Mutations in a nanobody designed against an antibiotic biosynthesis monooxygenase

Target, antibiotic biosynthesis monooxygenase from Actinomycetes: MYARVSTYEGSAEDYDRGLEKMKSDIVPQVNDMPGCKGILSMVDRSSGRSLSITLWDSEDAMASTREHANRVRSDAAASTGATITNVAEYEVGVAELS

Starting nanobody, numbered sequentially along the chain: QVQLQESGGGLVQAGGSLRLSCAVSGSIFSIQFVDWYRQAPGKQRELVASLFSSGSTDYADSVKGRFTITRDNAKNTVYLQMNSLKPEDTAVYYCHALVGLGPGGRSYPAYWGQGTQVTVSS

The two are predicted to dock like this:
Amino acid sequence: MYARVSTYEGSAEDYDRGLEKMKSDIVPQVNDMPGCKGILSMVDRSSGRSLSITLWDSEDAMASTREHANRVRSDAAASTGATITNVAEYEVGVAELS
Amino acid sequence: QVQLQESGGGLVQAGGSLRLSCAVSGSIFSIQFVDWYRQAPGKQRELVASLFSSGSTDYADSVKGRFTITRDNAKNTVYLQMNSLKPEDTAVYYCHALVGLGPGGRSYPAYWGQGTQVTVSS
């Protein structure tokens, strides 16, 4: 399993304002991409820094979605006033929700 | 070590044109995408144009048909051609890019330029 991690700077208020678009528009788009296994979105309210994590079945699935993910990420950042500071890709060692 | 430097700003009459440049220097392997942002005094920073690694582009509605983002791979430079300029386009313009630092790298840190002033007089 593989992960793409996107980091944003902004305010916690901007993050909250964008949550409805994330749930109604962005999450469904990402979930429909081939090989997607999930998405996490999280915010540090004291700094306004946020992260999103998308999970993928294979390295090939993650790579093939990179351009589409770049478009979605830019659209999301623009709609909230947040800015993208880093994107990084990883192999997942452990993923477990209980 | 990686630096983005904007240039080409200045004073221009309404209806005129300017071409902004964003030169990327330093130890870079690739440019994943480049955005242009602008910020007028007292206003929020807004996204103006995006150029993706595929060559695809997107524009804010306020600039569609007037602004064009292009790239010169040989010079590691991205351009924003601004035509039919309006007083409302007056702002500091910033470039922002995700940059790959080596072959096979999986991290694309973002960098900002220092900005270039564009002033459009009526």

Every structure and outcome here was computed, and none was measured.

1. The binder mutations Tyr108→Arg/Pro109→Asn, in CDR3, gave a much poorer predicted binder than the starting sequence. Tyr108 had formed a backbone hydrogen bond with Val87 in a target strand, while Pro109 only grazed neighboring Thr85 and Asn86. The variant could not be placed reliably on the target, so its contacts were unknown.

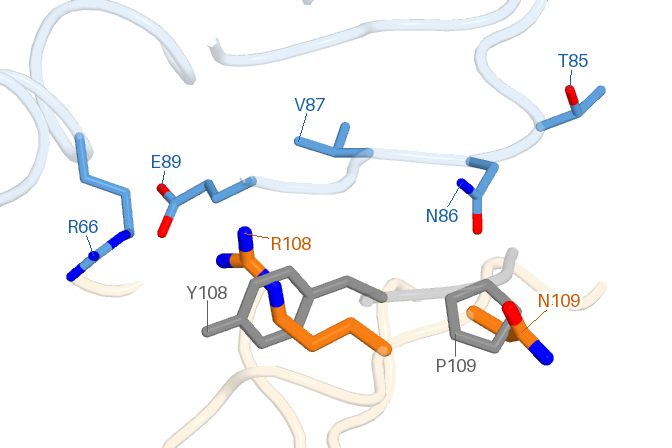
Tyr108→Arg/Pro109→Asn laid onto the earlier pose near Arg66, Val87 and Glu89, with old side chains gray, new ones orange and target residues blue. Dashes in these pictures mark polar contacts in a single prediction; some don't hold up in repeat predictions, and the text doesn't count them.

2. His96→Trp/Leu98→Ile, also in CDR3, left predicted binding about the same, and the starting design remained the parent sequence. His96 had hydrogen-bonded to the target's Ile84 backbone, and Leu98 had rested against Ile84 and Val87. The nanobody shifted, bringing Ile98 against the target's Pro34, Ser64 and Thr65, with Trp96 skimming Ser64 and His68. The similar outcome thus concealed a different pose.

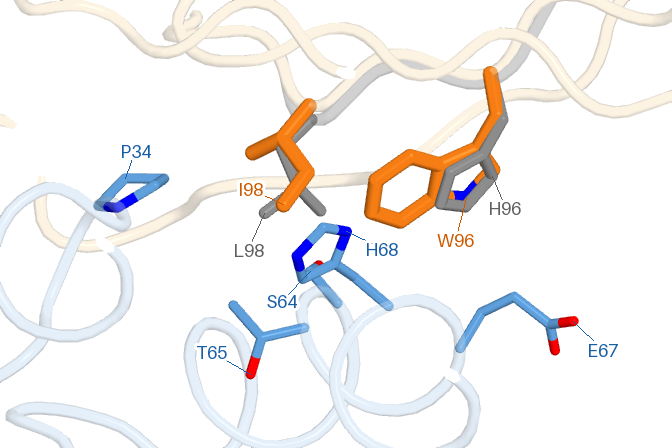
His96→Trp/Leu98→Ile near target Pro34, Ser64, Thr65 and His68, with the old binder laid onto the new pose.

3. With Pro109→Ser/Ala110→Asp, the nanobody was predicted to bind much more weakly. Ala110 had lain against the target's Thr85, backbone bonded to backbone, and no dependable pose emerged for the variant. Losing proline's rigidity or placing a charge against the strand might have been responsible.

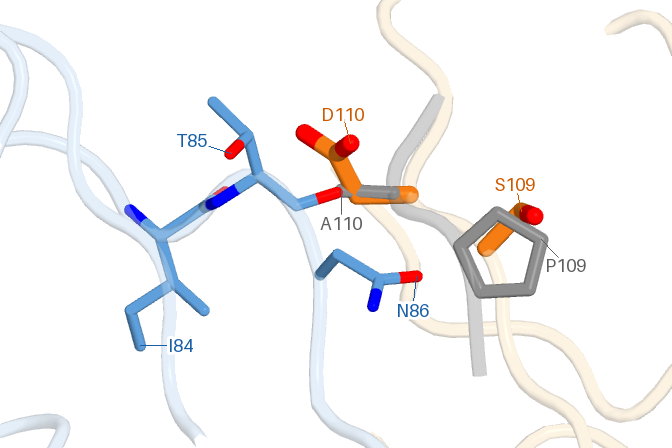
Pro109→Ser/Ala110→Asp laid onto the earlier pose beside target Ile84, Thr85 and Asn86.

4. Leu98→Gln/Gly105→Thr made no appreciable difference to predicted binding and was not kept. Gln98 still lay against the target's Val87 but lost Ile84, which the binder's Ala110 now touched. Position 105 made no lasting contact in either form. Position 98 apparently tolerated a neutral polar side chain.

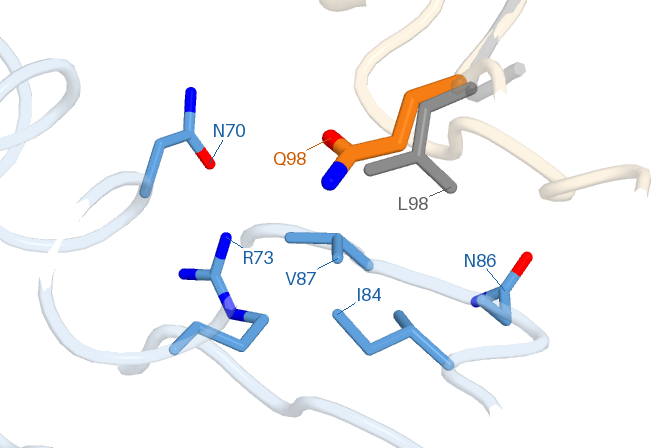
Leu98→Gln among target Asn70, Arg73, Ile84 and Val87.

5. Asp58→Tyr/Ala110→Leu produced a far poorer predicted binder. The tyrosine removed a CDR2 charge near the target's like-charged Asp75, and the leucine added bulk where alanine had met Thr85. With no trustworthy pose for the variant, the contacts could not explain the loss.

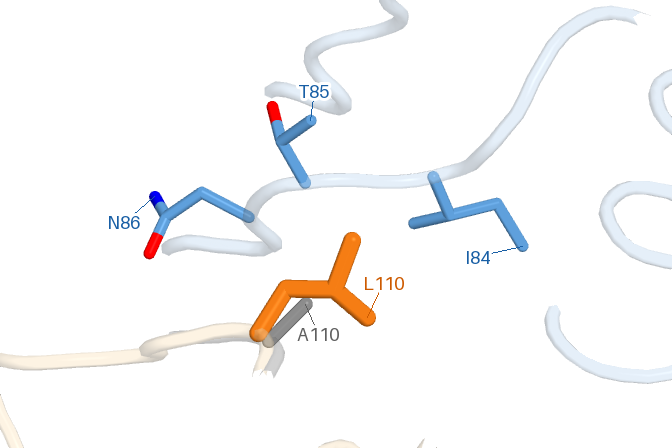
Ala110→Leu laid onto the earlier pose next to target Ile84, Thr85 and Asn86.

6. Ser107→Glu/Tyr108→Trp was predicted to bind much more tightly and became the parent sequence. Glu107 kept serine's hydrogen bond to the target's Asn86 and also packed against Asn86 and Ala88. Trp108 preserved the backbone bond to Val87 while covering the target's Arg66, Val87 and Glu89. The larger side chains probably buried more of the strand without disturbing the backbone pairing, although their separate contributions were unknown.

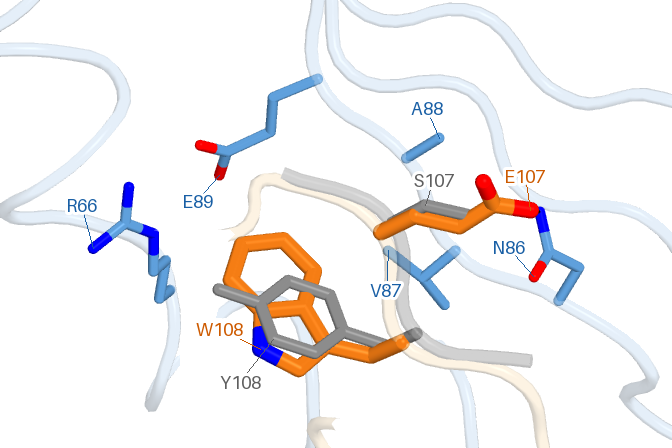
Ser107→Glu/Tyr108→Trp with target Arg66, Asn86, Val87, Ala88 and Glu89.

7. Asp58→Tyr/Pro109→Gly was a poorer predicted binder than this new parent sequence. In the parent, Asp58 formed a salt bridge with Arg71 on a target helix, whereas Tyr58 found no stable partner. Gly109, like proline, only brushed the target's Thr85 and Asn86. Both the lost charge pair and a more flexible loop were plausible costs.

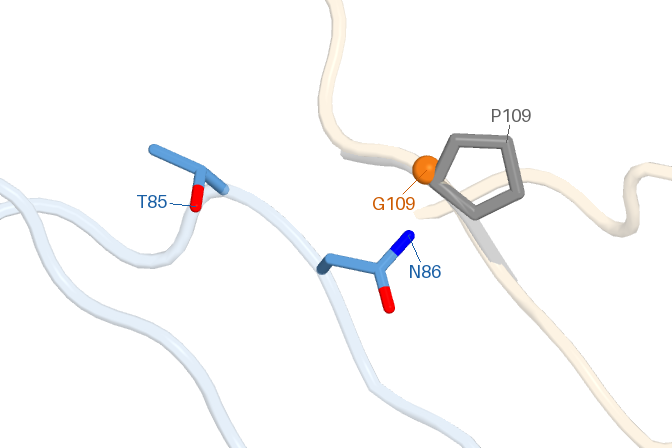
Pro109→Gly beside target Thr85 and Asn86.

8. Asp58→Glu/Leu98→Ile also weakened predicted binding. Glu58 retained the salt bridge to the target's Arg71 but came close to negatively charged Asp75. Ile98, branched nearer the backbone, scarcely reached the target's Val87, against which leucine had packed. Even these conservative mutations appeared to disturb the fit.

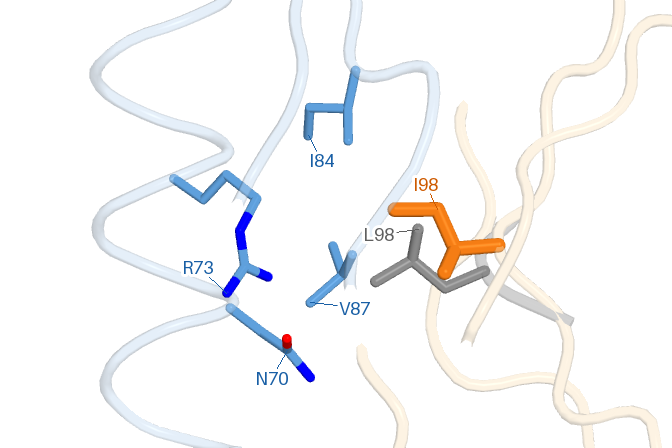
Leu98→Ile near target Ile84 and Val87.

9. The Trp108→Tyr/Ala110→Asp variant was predicted to bind far more weakly. The backbone bonds to the target's Val87 and Thr85 survived, but the pose moved. Tyr108 lacked tryptophan's packing against Arg66, Val87 and Glu89, and Asp110 lost alanine's contact with Ile84. Backbone pairing alone seemed unable to make up for the missing side-chain contacts.

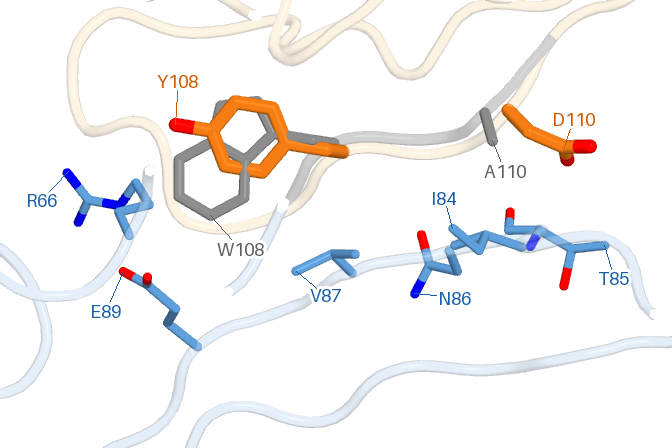
Trp108→Tyr/Ala110→Asp with target Arg66, Ile84, Thr85, Val87 and Glu89.

10. Asp58→Ser/Pro109→Asp yielded a poorer predicted binder. Asp109 gained a hydrogen bond to the target's Asn86, but Ser58 could not replace the salt bridge to Arg71, and the binder's Ala110 and Trp112 lost their contacts with Ile84. The new bond presumably did not repay these losses.

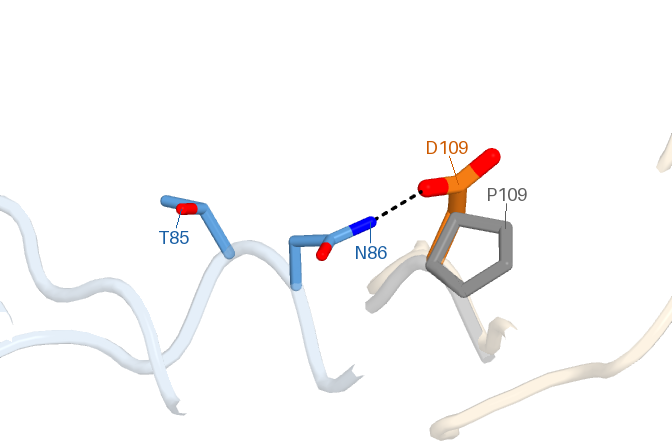
Pro109→Asp alongside target Thr85 and Asn86.

11. Gln32→Asp/Arg106→Lys was predicted to bind more tightly and was carried forward as the parent sequence. Lys106 kept arginine's salt bridge to the target's Glu59 and its backbone bond and packing with Glu89, though it sat near positively charged Arg66. Neither residue at CDR1 position 32 engaged the target consistently. The binder's His96 replaced Trp112 in bonding to the Ile84 backbone, but the contacts offered no clear reason for the gain.

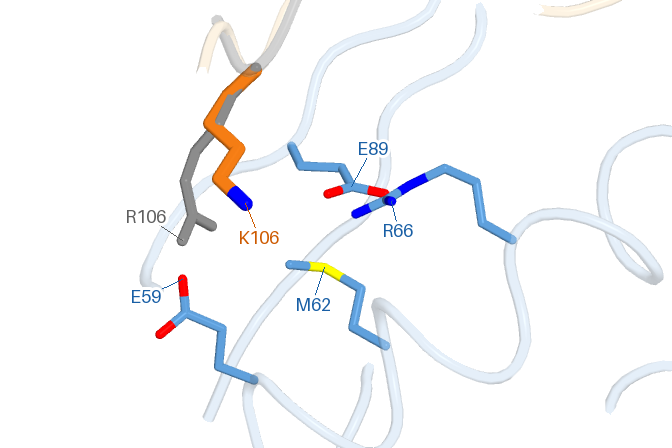
Arg106→Lys among target Glu59, Met62, Arg66 and Glu89.

12. For Phe52→Asp/Ala110→Ile, the prediction was weaker binding. Phe52, in CDR2, had lain across Glu67, Asn70 and Arg71 of the target helix. Asp52 formed a salt bridge with Arg71 but also approached like-charged Glu67. Ile110 spread over the target's Ile84, Thr85 and Asn86, while the binder's His96 lost its bond to Ile84. An uncharged ring may have suited the mixed charges of the helix better than a carboxylate.

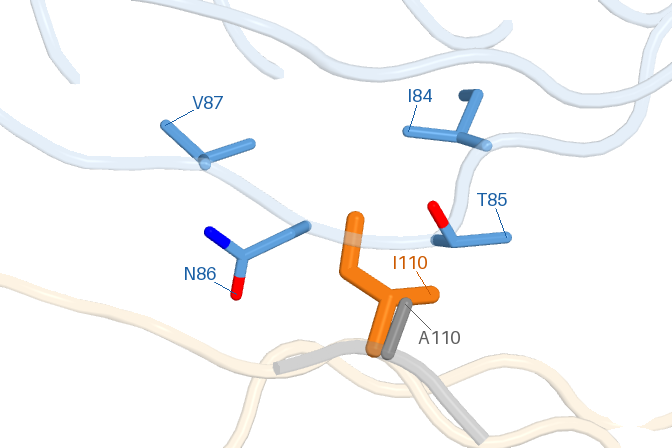
Ala110→Ile with target Ile84, Thr85, Asn86 and Val87.

13. Lys106→Met/Pro109→Thr was a poorer predicted binder. Methionine maintained the backbone bond and packing with the target's Glu89 but gave up the salt bridge to Glu59. Neither relief from Arg66's like charge nor a new hydrogen bond from Thr109 to the target's Asn86 compensated, suggesting value in the positive charge, the proline or both.

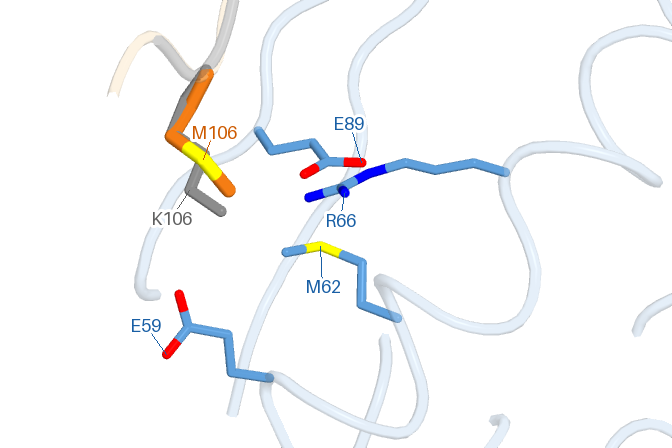
Lys106→Met near target Glu59, Arg66 and Glu89.

14. With Leu98→Glu/Pro109→Ser, the design was predicted to bind more weakly. Glu98 exchanged leucine's nonpolar contacts with the target's Ile84 and Val87 for a hydrogen bond to Asn70 and a salt bridge to Arg73. Ser109 remained peripheral, and the binder's His96 lost its hold on Ile84. The new polar bonds may not have offset the cost of stripping water from a charged group.

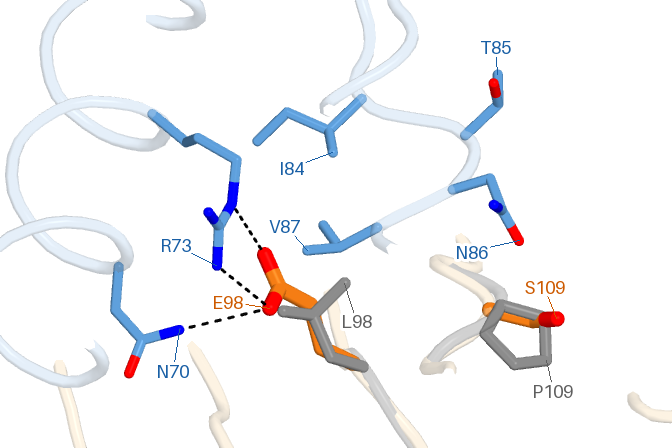
Leu98→Glu/Pro109→Ser with target Asn70, Arg73, Ile84, Asn86 and Val87.

15. Phe33→Lys/Gly100→Leu gave a better predicted binder, which became the parent sequence. In CDR1, Lys33 packed against the target's Ser74 as phenylalanine had, and added a hydrogen bond to it. Position 100 still had no persistent contact. The binder's Asp32 and framework Gln44 gained hydrogen bonds to the target's Asn70 and Asp14, respectively. These polar contacts may have helped, although an indirect effect of Leu100 on CDR3 was also possible.

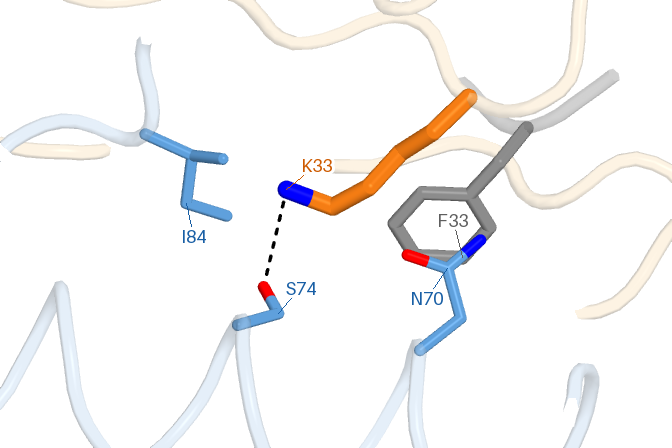
Phe33→Lys with target Asn70, Ser74 and Ile84.

16. Ile28→Val/Ser53→Met was predicted to bind about as tightly as the parent sequence and was not retained. Position 28 in CDR1 stayed clear of the interface, and Met53 in CDR2 lost only serine's glancing contact with the target's Glu67. Both side chains seemed to contribute little.

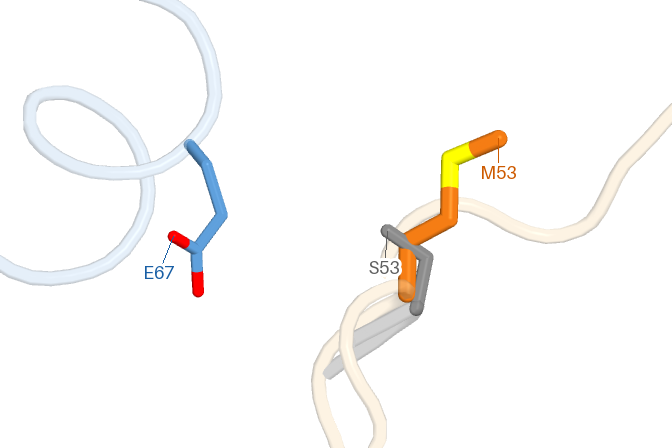
Ser53→Met near target Glu67.

17. Ser56→Gln/Trp108→Tyr was a much poorer predicted binder. Gln56, in CDR2, preserved the hydrogen bond to the target's Arg71 and added packing against it. Tyr108 kept the backbone bond and touched the target's Arg66 and Val87, but no longer covered Glu89. As in trial 9, the smaller ring was a likely cause, though again it was not tested alone.

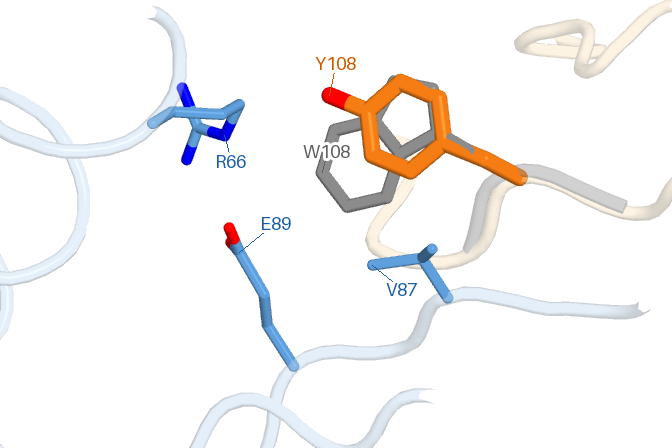
Trp108→Tyr with target Arg66, Val87 and Glu89.

18. Lys106→Asn/Trp108→Leu was predicted to bind much more weakly. Asn106 hydrogen-bonded to the target's Glu89 backbone but lacked the salt bridge to Glu59. Leu108 kept its backbone bond yet packed against Val87 alone, leaving Arg66 and Glu89. The strand pairing therefore persisted while the charge and broad ring that probably reinforced it were gone.

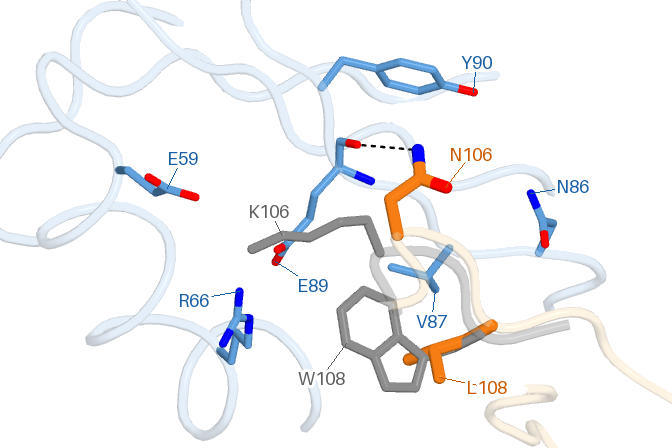
Lys106→Asn/Trp108→Leu with target Glu59, Arg66, Val87 and Glu89.

19. Ser50→Tyr/Pro109→Leu resulted in weaker predicted binding. In CDR2, Ser50 had only skimmed the target's Ser74, whereas Tyr50 packed against it and hydrogen-bonded to Asp75. Leu109 stayed at the margin, and the binder's Leu98 traded contact with Ile84 for Val87. These contacts did not explain the decline, which may have reflected the loss of proline's constraint on the loop.

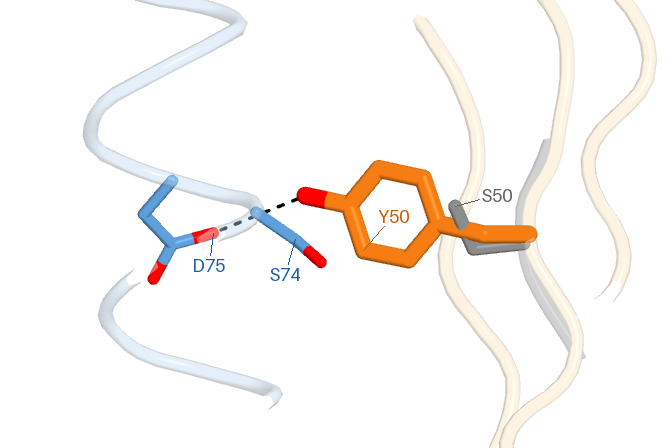
Ser50→Tyr beside target Ser74 and Asp75.

The best design came from trial 15 and carried Gln32→Asp/Phe33→Lys/Gly100→Leu/Arg106→Lys/Ser107→Glu/Tyr108→Trp. It had a confidently modelled interface and was predicted to bind much more tightly than the starting nanobody.

Final sequence: QVQLQESGGGLVQAGGSLRLSCAVSGSIFSIDKVDWYRQAPGKQRELVASLFSSGSTDYADSVKGRFTITRDNAKNTVYLQMNSLKPEDTAVYYCHALVLLGPGGKEWPAYWGQGTQVTVSS

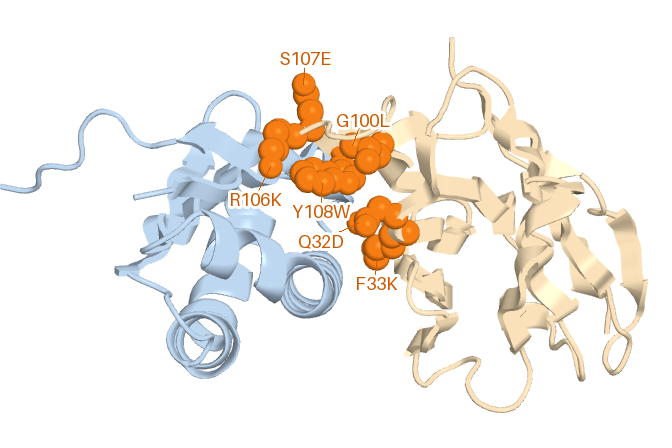
The final complex, with the target pale blue, the binder pale orange and side chains that differ from the start shown as orange spheres.

The predictions favored a CDR3 that paired its backbone, at positions 106, 108 and 110, with the target's Glu89, Val87 and Thr85. Along this strand they favored a positive side chain at 106 for Glu59, glutamate at 107 against Asn86 and Ala88, and a broad tryptophan ring at 108 over Arg66, Val87 and Glu89. The binder's His96, Leu98, Tyr37 and Trp112 completed the contact at the target's Thr83 and Ile84. On the target helix, the favored design placed an aromatic ring at 52 across Asn70, Arg71 and Ser74, with hydrogen-bonding side chains at 32, 33 and 56 for Asn70, Ser74 and Arg71, respectively.

The predictions disfavored a smaller residue at binder position 108, a neutral one at 106, and a negative charge at 52 or 98. Every variant that replaced Asp58, Pro109 or Ala110 also fared worse, even when it gained contacts. Because mutations always came in pairs, these preferences remained inferences about the individual positions.